# Nanobody design against an EfeO-type cupredoxin-like protein

The target is an EfeO-type cupredoxin-like domain-containing protein from Nitrosomonadales.

Target sequence: MKISLLLLTWAYLGLVTISMTVSAAPNEISREQQARKPITVTIDAFQFQPDEIMIKRGQSIIFINKDEVPHTVTPDKNRHFIPSGIIKGGEQHEVLFESVGVQDYSCDFHPSMRGRVIVK

Starting nanobody, numbered sequentially along the chain: DVQLVESGGGVVQPGGSLRLSCVASGYTSSIFMMGWYRQAPGKEREKVAHIIDSGATDYADSAKGRFTISRDESKNTVYLQMNSLRPEDTAAYYCRAITRRGAKEYWGQGTLVTVSS

Computed backbone of the complex, before any changes:
């Protein structure tokens, strides 16, 4: 499937871009690191934590799977965002949110696992 | 390497029934999920039903009340009982498996289901 290859390249590019162009002194690196702190949602005990979060359009969320089994972050409506695909146990995946509005999502394997991103 | 072999597809009249089978072999870790997906001409592949290692099942809205997924005691074979078939169910049906460790995804080659009068 071609979609999985695109997701892999996006993850690598995101990590690389965080480090670009910084020539600041050590103290400046600390402030830039705080300004770039990623927005995260943890998947633990078959729950998204937090299960509701507000972000700005164009921001990403890193979903961190702390369970041993795979999960997904799949939009309840197909046009809202690109699904994560399979996030292996112990791994993480970045999801980009570009559509304004309420973005409900769930895990494909565990439909009772639900979450919400409010994109403004 | 995991292999998935589907069977049970065919041609049936509207209102008829078919039972699909998928046998998994060649895996070294336990199977986390097995499921059925379908792709109709000109459409994207979509979930029909799955069963995970706990025994929990999930169905697409289009399948609820008409289709039943089950598995044998060995957990290497899953079935899809399809009742009250409609022309809209015409598609290639694919078996999917995901291993528990490593979360490796495997697909079968598909079995064709045609519902027409």

Every structure and binding outcome here is predicted, and none has been measured.

## 1. I98K and G102P

As for I98K with G102P, the binder ends up with far weaker predicted binding than the starting baseline. In CDR3, I98 packs against target I86 and F109, while G102 grazes target K88. The mutant has no reliable bound position. A charge on that hydrophobic patch or a proline constraining the loop could each be responsible.

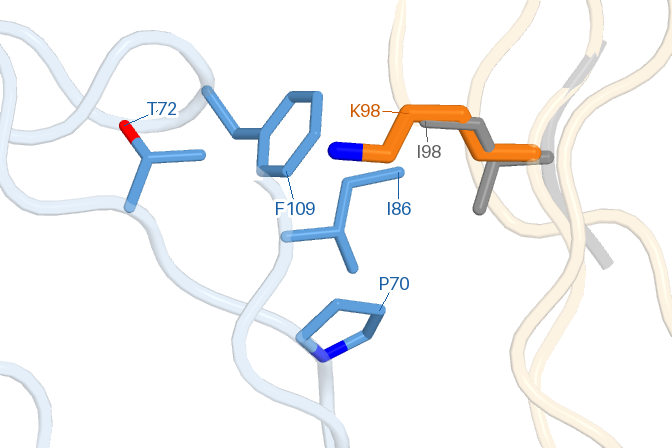
I98K laid onto the baseline pose near target P70, I86 and F109, with the old side chain gray, the new one orange and target residues blue. Only one of the repeated predictions is pictured each time, with dashes for its possible hydrogen bonds; the text counts only contacts that most of the models share.

## 2. G102Q and A103M

G102Q with A103M, compared with the baseline, produces much looser predicted binding. Binder A103 in CDR3 rests against target P70 and K88, while G102 only brushes K88. The mutant cannot be placed with confidence. Methionine may be too long for alanine's spot, though the swaps are not separated here.

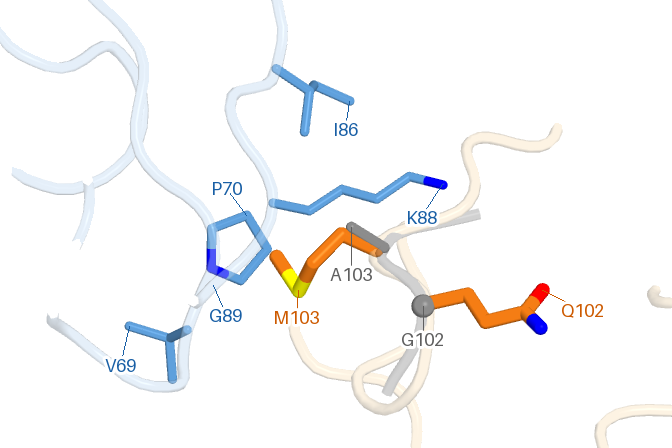
G102Q and A103M laid onto the baseline pose near target P70, I86 and K88.

## 3. I98V

After I98V, the binder is predicted to bind more tightly, and this mutant becomes the baseline. Valine keeps isoleucine's packing on target I86 and F109. It is also branched and hydrophobic but one carbon smaller, so it may fit more comfortably. The contacts alone do not explain the gain.

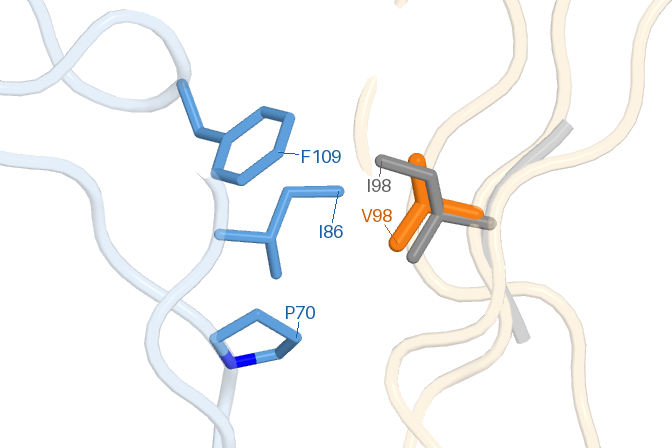
I98V beside target P70, I86 and F109.

## 4. F32K

As for F32K, the binder ends up binding far worse in the prediction. F32 in CDR1 lies against target V69, P70, F109 and H110, and with lysine no dependable complex emerges. This largely nonpolar, ring-rich surface probably suits a flat aromatic side chain much better than a flexible, charged one.

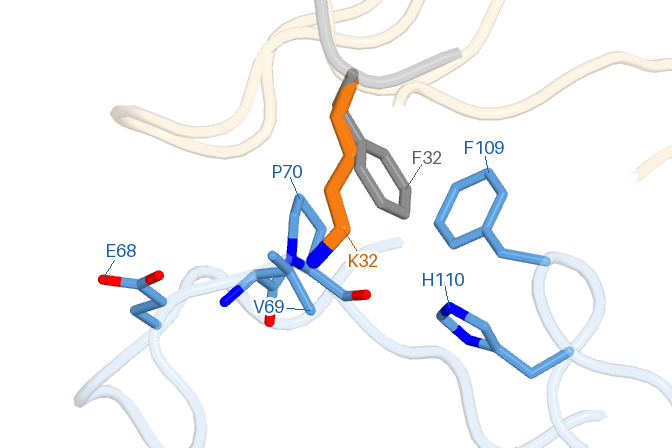
F32K laid onto the baseline pose near target V69, P70, F109 and H110.

## 5. R101Y and E105D

R101Y with E105D, set against the baseline, gives much weaker modelled binding. Both positions are in CDR3, where R101 skims target K88 and E105 skims target I86. The mutant's placement is uncertain. Such light contacts do not explain so large a loss, and neither swap can be singled out.

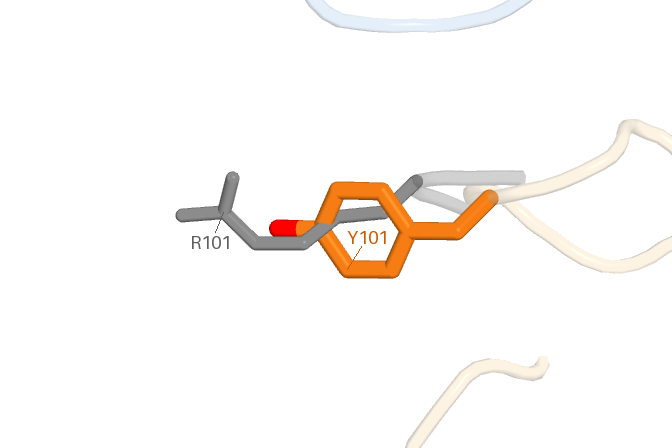
R101Y, with no target residue close enough to be drawn.

## 6. F32L and R100L

After F32L and R100L, the binder is expected to bind far more loosely. In the baseline, F32 covers target V69, P70, F109 and H110, while R100 in CDR3 forms a salt bridge with target E68 and leans on V69. No convincing binding mode remains. Leucine offers neither the ring nor the charge, and either loss could matter.

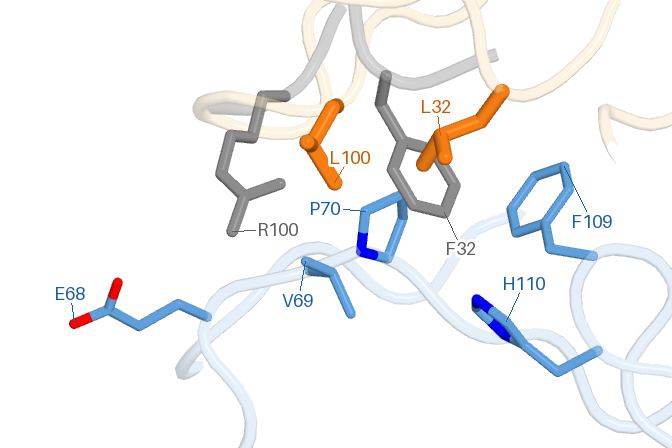
F32L and R100L near target E68, V69, P70, F109 and H110.

## 7. I52L and D58V

As for I52L with D58V, the binder ends up with better predicted binding, and both CDR2 swaps join the baseline. L52 touches target F109 and H110 as lightly as I52 does, and V58 takes over the packing of D58 on target P111. Valine plausibly suits proline's nonpolar ring better than a carboxylate does, but the credit belongs to the pair.

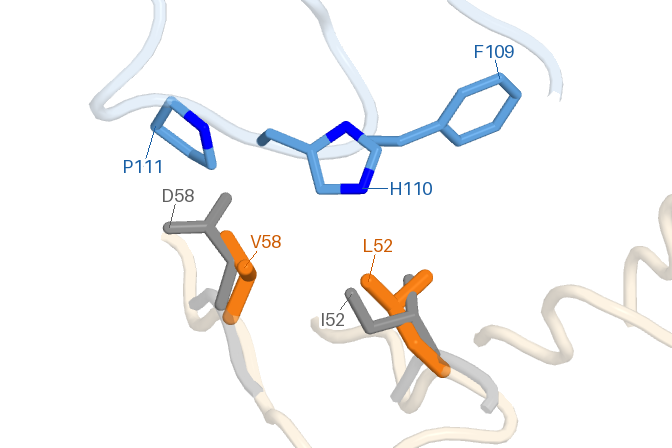
I52L and D58V beside target F109, H110 and P111.

## 8. E105D

E105D, compared with the baseline, produces looser predicted binding and is dropped. The shorter D105 packs against target I86, which E105 only grazes, and binder R96 gains a salt bridge with target D108. Added contacts therefore need not mean a better design. Holding a carboxylate against a hydrophobic side chain may cost more than the bridge returns.

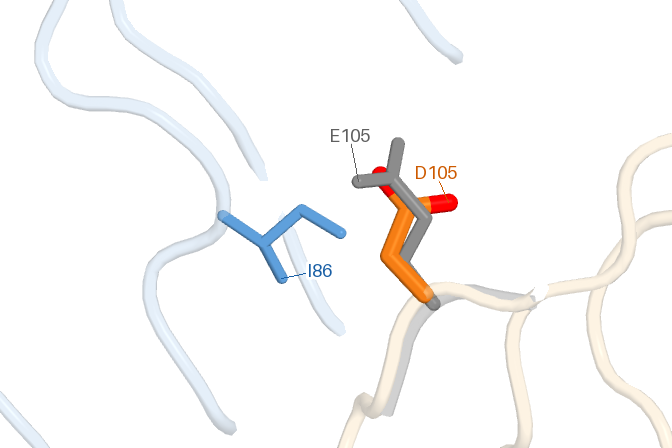
E105D beside target I86.

## 9. H50Y and E105I

After H50Y and E105I, the binder is predicted to bind much more weakly. H50 in CDR2 packs on target F109 and hydrogen-bonds to its backbone, while binder E105 just reaches target I86. The mutant finds no trustworthy position. The longer tyrosine may be unable to reproduce that hydrogen bond, although E105I could contribute too.

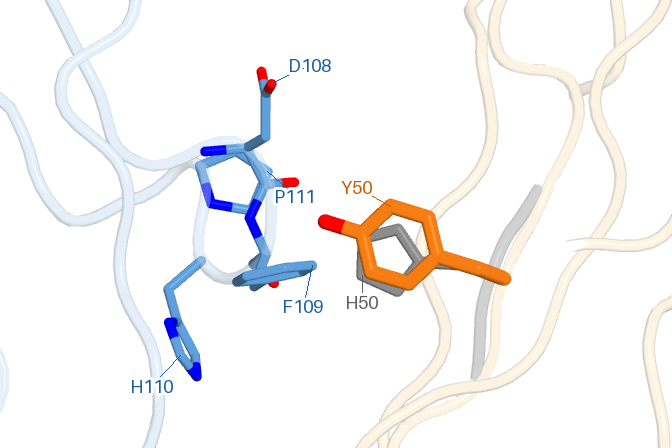
H50Y laid onto the baseline pose near target D108, F109, H110 and P111.

## 10. V98E and G102A

As for V98E with G102A, the binder ends up far worse in computed binding. V98 sits on target I86 and F109, G102 brushes target K88, and the mutant has no reliable fit. Together with mutant 1, this suggests the patch rejects either charge at binder position 98. Both mutants also change G102, so that remains an inference.

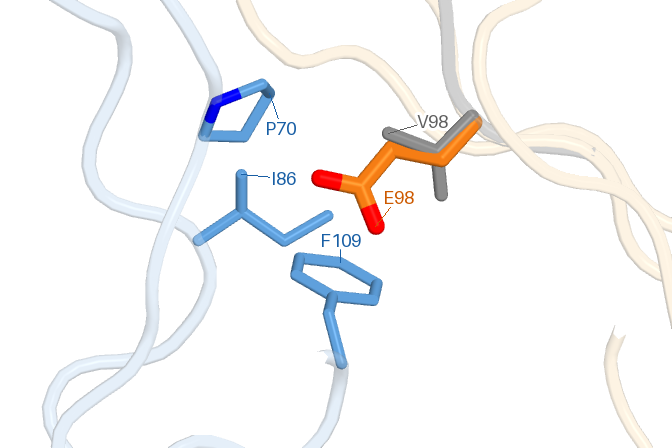
V98E laid onto the baseline pose near target P70, I86 and F109.

## 11. R96L and E105D

R96L with E105D, relative to the baseline, yields far looser predicted binding. R96 in CDR3 lightly touches target I86 and F109, and E105 lightly touches I86. The mutant cannot be positioned reliably. E105D alone does less harm, which implicates R96L, perhaps because leucine cannot form the bridge to target D108 seen in mutant 8.

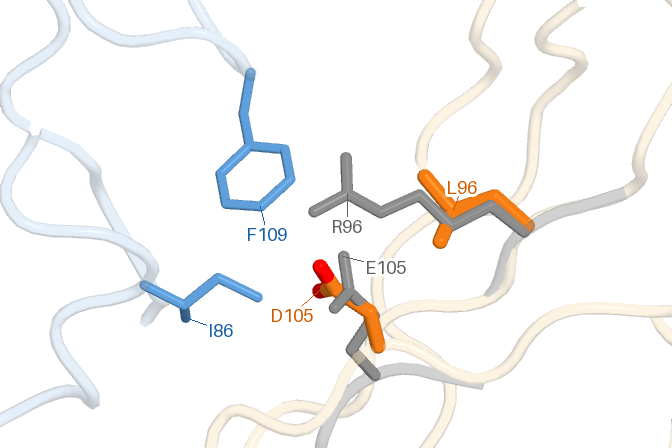
R96L and E105D laid onto the baseline pose near target I86 and F109.

## 12. S30D

After S30D, the binder is expected to bind about as before, and the baseline keeps serine. Neither residue at this CDR1 position makes a lasting contact with the target, so the added charge probably faces solvent.

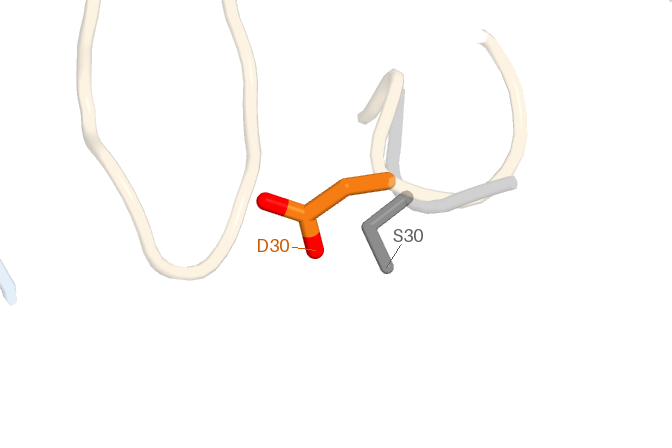
S30D, with no target residue near enough to be shown.

## 13. L52V and E105D

As for L52V with E105D, the binder ends up with worse predicted binding. V52 keeps leucine's faint contact with target F109 and H110, and D105 again presses on target I86. Since E105D is unfavorable by itself, it may account for the decline, leaving the effect of valine unclear.

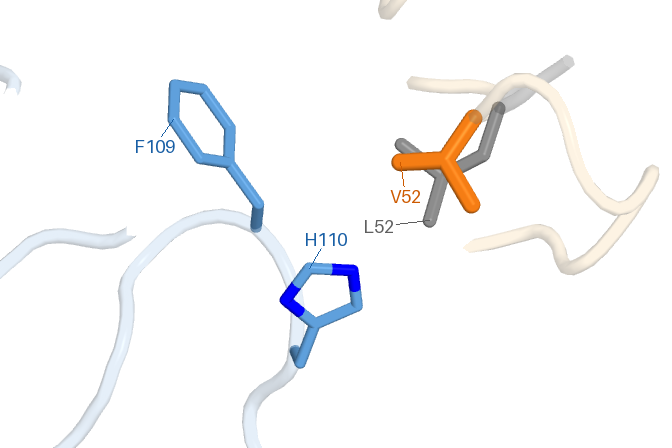
L52V beside target F109 and H110.

## 14. F32L and R100N

F32L with R100N, compared with the baseline, produces much weaker predicted binding, with no credible bound arrangement. In the baseline, F32 still packs on target V69, P70, F109 and H110, but R100 now only skims target E68, V69 and P70. With no salt bridge to lose there, suspicion falls more on the missing aromatic ring, though F32L is not isolated.

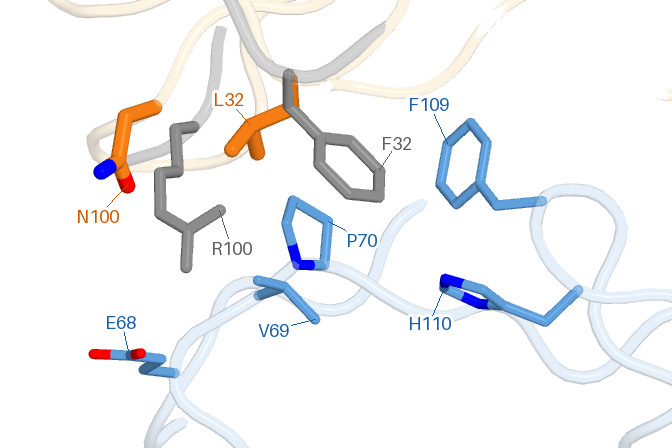
F32L and R100N laid onto the baseline pose near target E68, V69, P70, F109 and H110.

## 15. G102Q and K104D

After G102Q and K104D, the binder is predicted to bind more tightly, and both CDR3 swaps enter the baseline. Q102 grazes target K88 just as glycine does, and position 104 has no steady contact either way. The contacts do not explain the gain, though a less positive loop may sit better near K88. Glutamine being tolerated here points to A103M as the likelier problem in mutant 2.

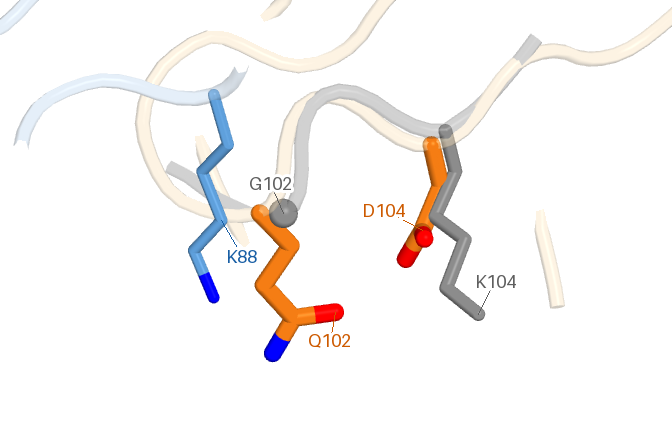
G102Q and K104D near target K88.

## 16. L52S

As for L52S, the binder ends up with far worse modelled binding. L52 makes only glancing contact with target F109 and H110, yet with serine the complex is no longer predicted with confidence. Isoleucine, leucine and valine all preserve that contact, so hydrophobic bulk here may shield the interface or support neighboring binder side chains.

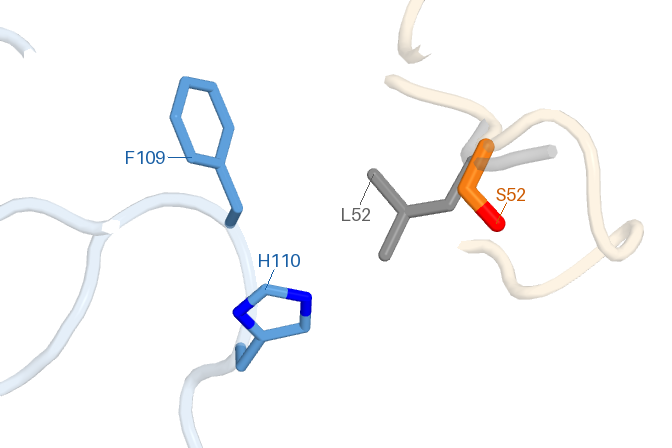
L52S near target F109 and H110.

## 17. V98G and A103V

V98G with A103V, compared with the baseline, gives far looser computed binding. V98 packs on target I86 and F109, and A103 on target P70 and K88, but the mutant has no dependable placement. Glycine removes a hydrophobic side chain and valine may crowd a tight spot. Either could explain the loss.

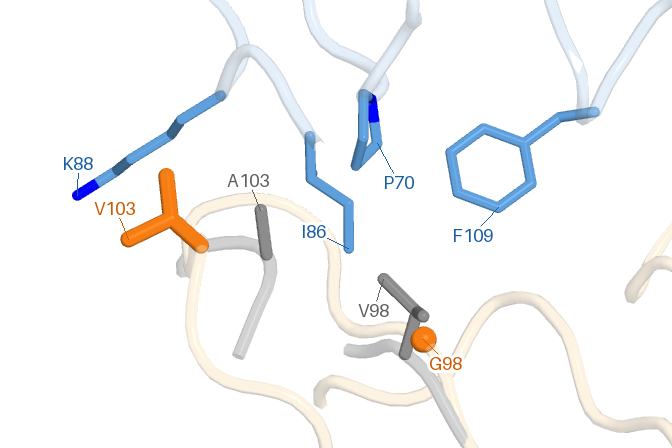
V98G and A103V laid onto the baseline pose near target P70, I86, K88 and F109.

## Final design

The best design is mutant 15, which carries I52L, D58V, I98V, G102Q and K104D. It is predicted to bind far better than the starting nanobody, with a confidently modelled interface.

Final sequence: DVQLVESGGGVVQPGGSLRLSCVASGYTSSIFMMGWYRQAPGKEREKVAHILDSGATVYADSAKGRFTISRDESKNTVYLQMNSLRPEDTAAYYCRAVTRRQADEYWGQGTLVTVSS

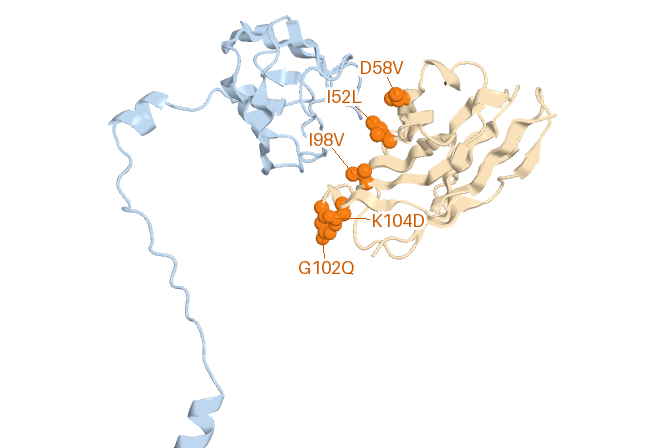
The final complex, with the target pale blue, the binder pale orange and side chains that differ from the start as orange spheres.

## What the target wants from a binder

The predictions favor close, mostly nonpolar packing on the target's loops, centered on F109. Binder F32, M33, H50 and V98 all meet that residue. An aromatic ring appears best at 32, where it also covers target V69, P70 and H110. Position 98 favors a compact hydrophobic side chain against target I86, with valine ahead of isoleucine. Position 52 appears to need hydrophobic bulk despite its light contact.

Around this core, the favored design places V58 on target P111, R100 on target V69, and the small A103 against target P70 and K88. H50 hydrogen-bonds to the backbone of target F109. The framework contributes too: binder K47 forms a backbone hydrogen bond and a salt bridge with target D108, and binder E44 pairs with target R79, though neither position is varied. Q102 and D104 are favored as a pair.

The predictions argue against lysine at binder position 32, serine at 52 and aspartate at 105. Less certainly, because the evidence comes from paired swaps, they disfavor leucine at 32, a charge or glycine at 98, larger side chains at 103, and replacing H50 or R96.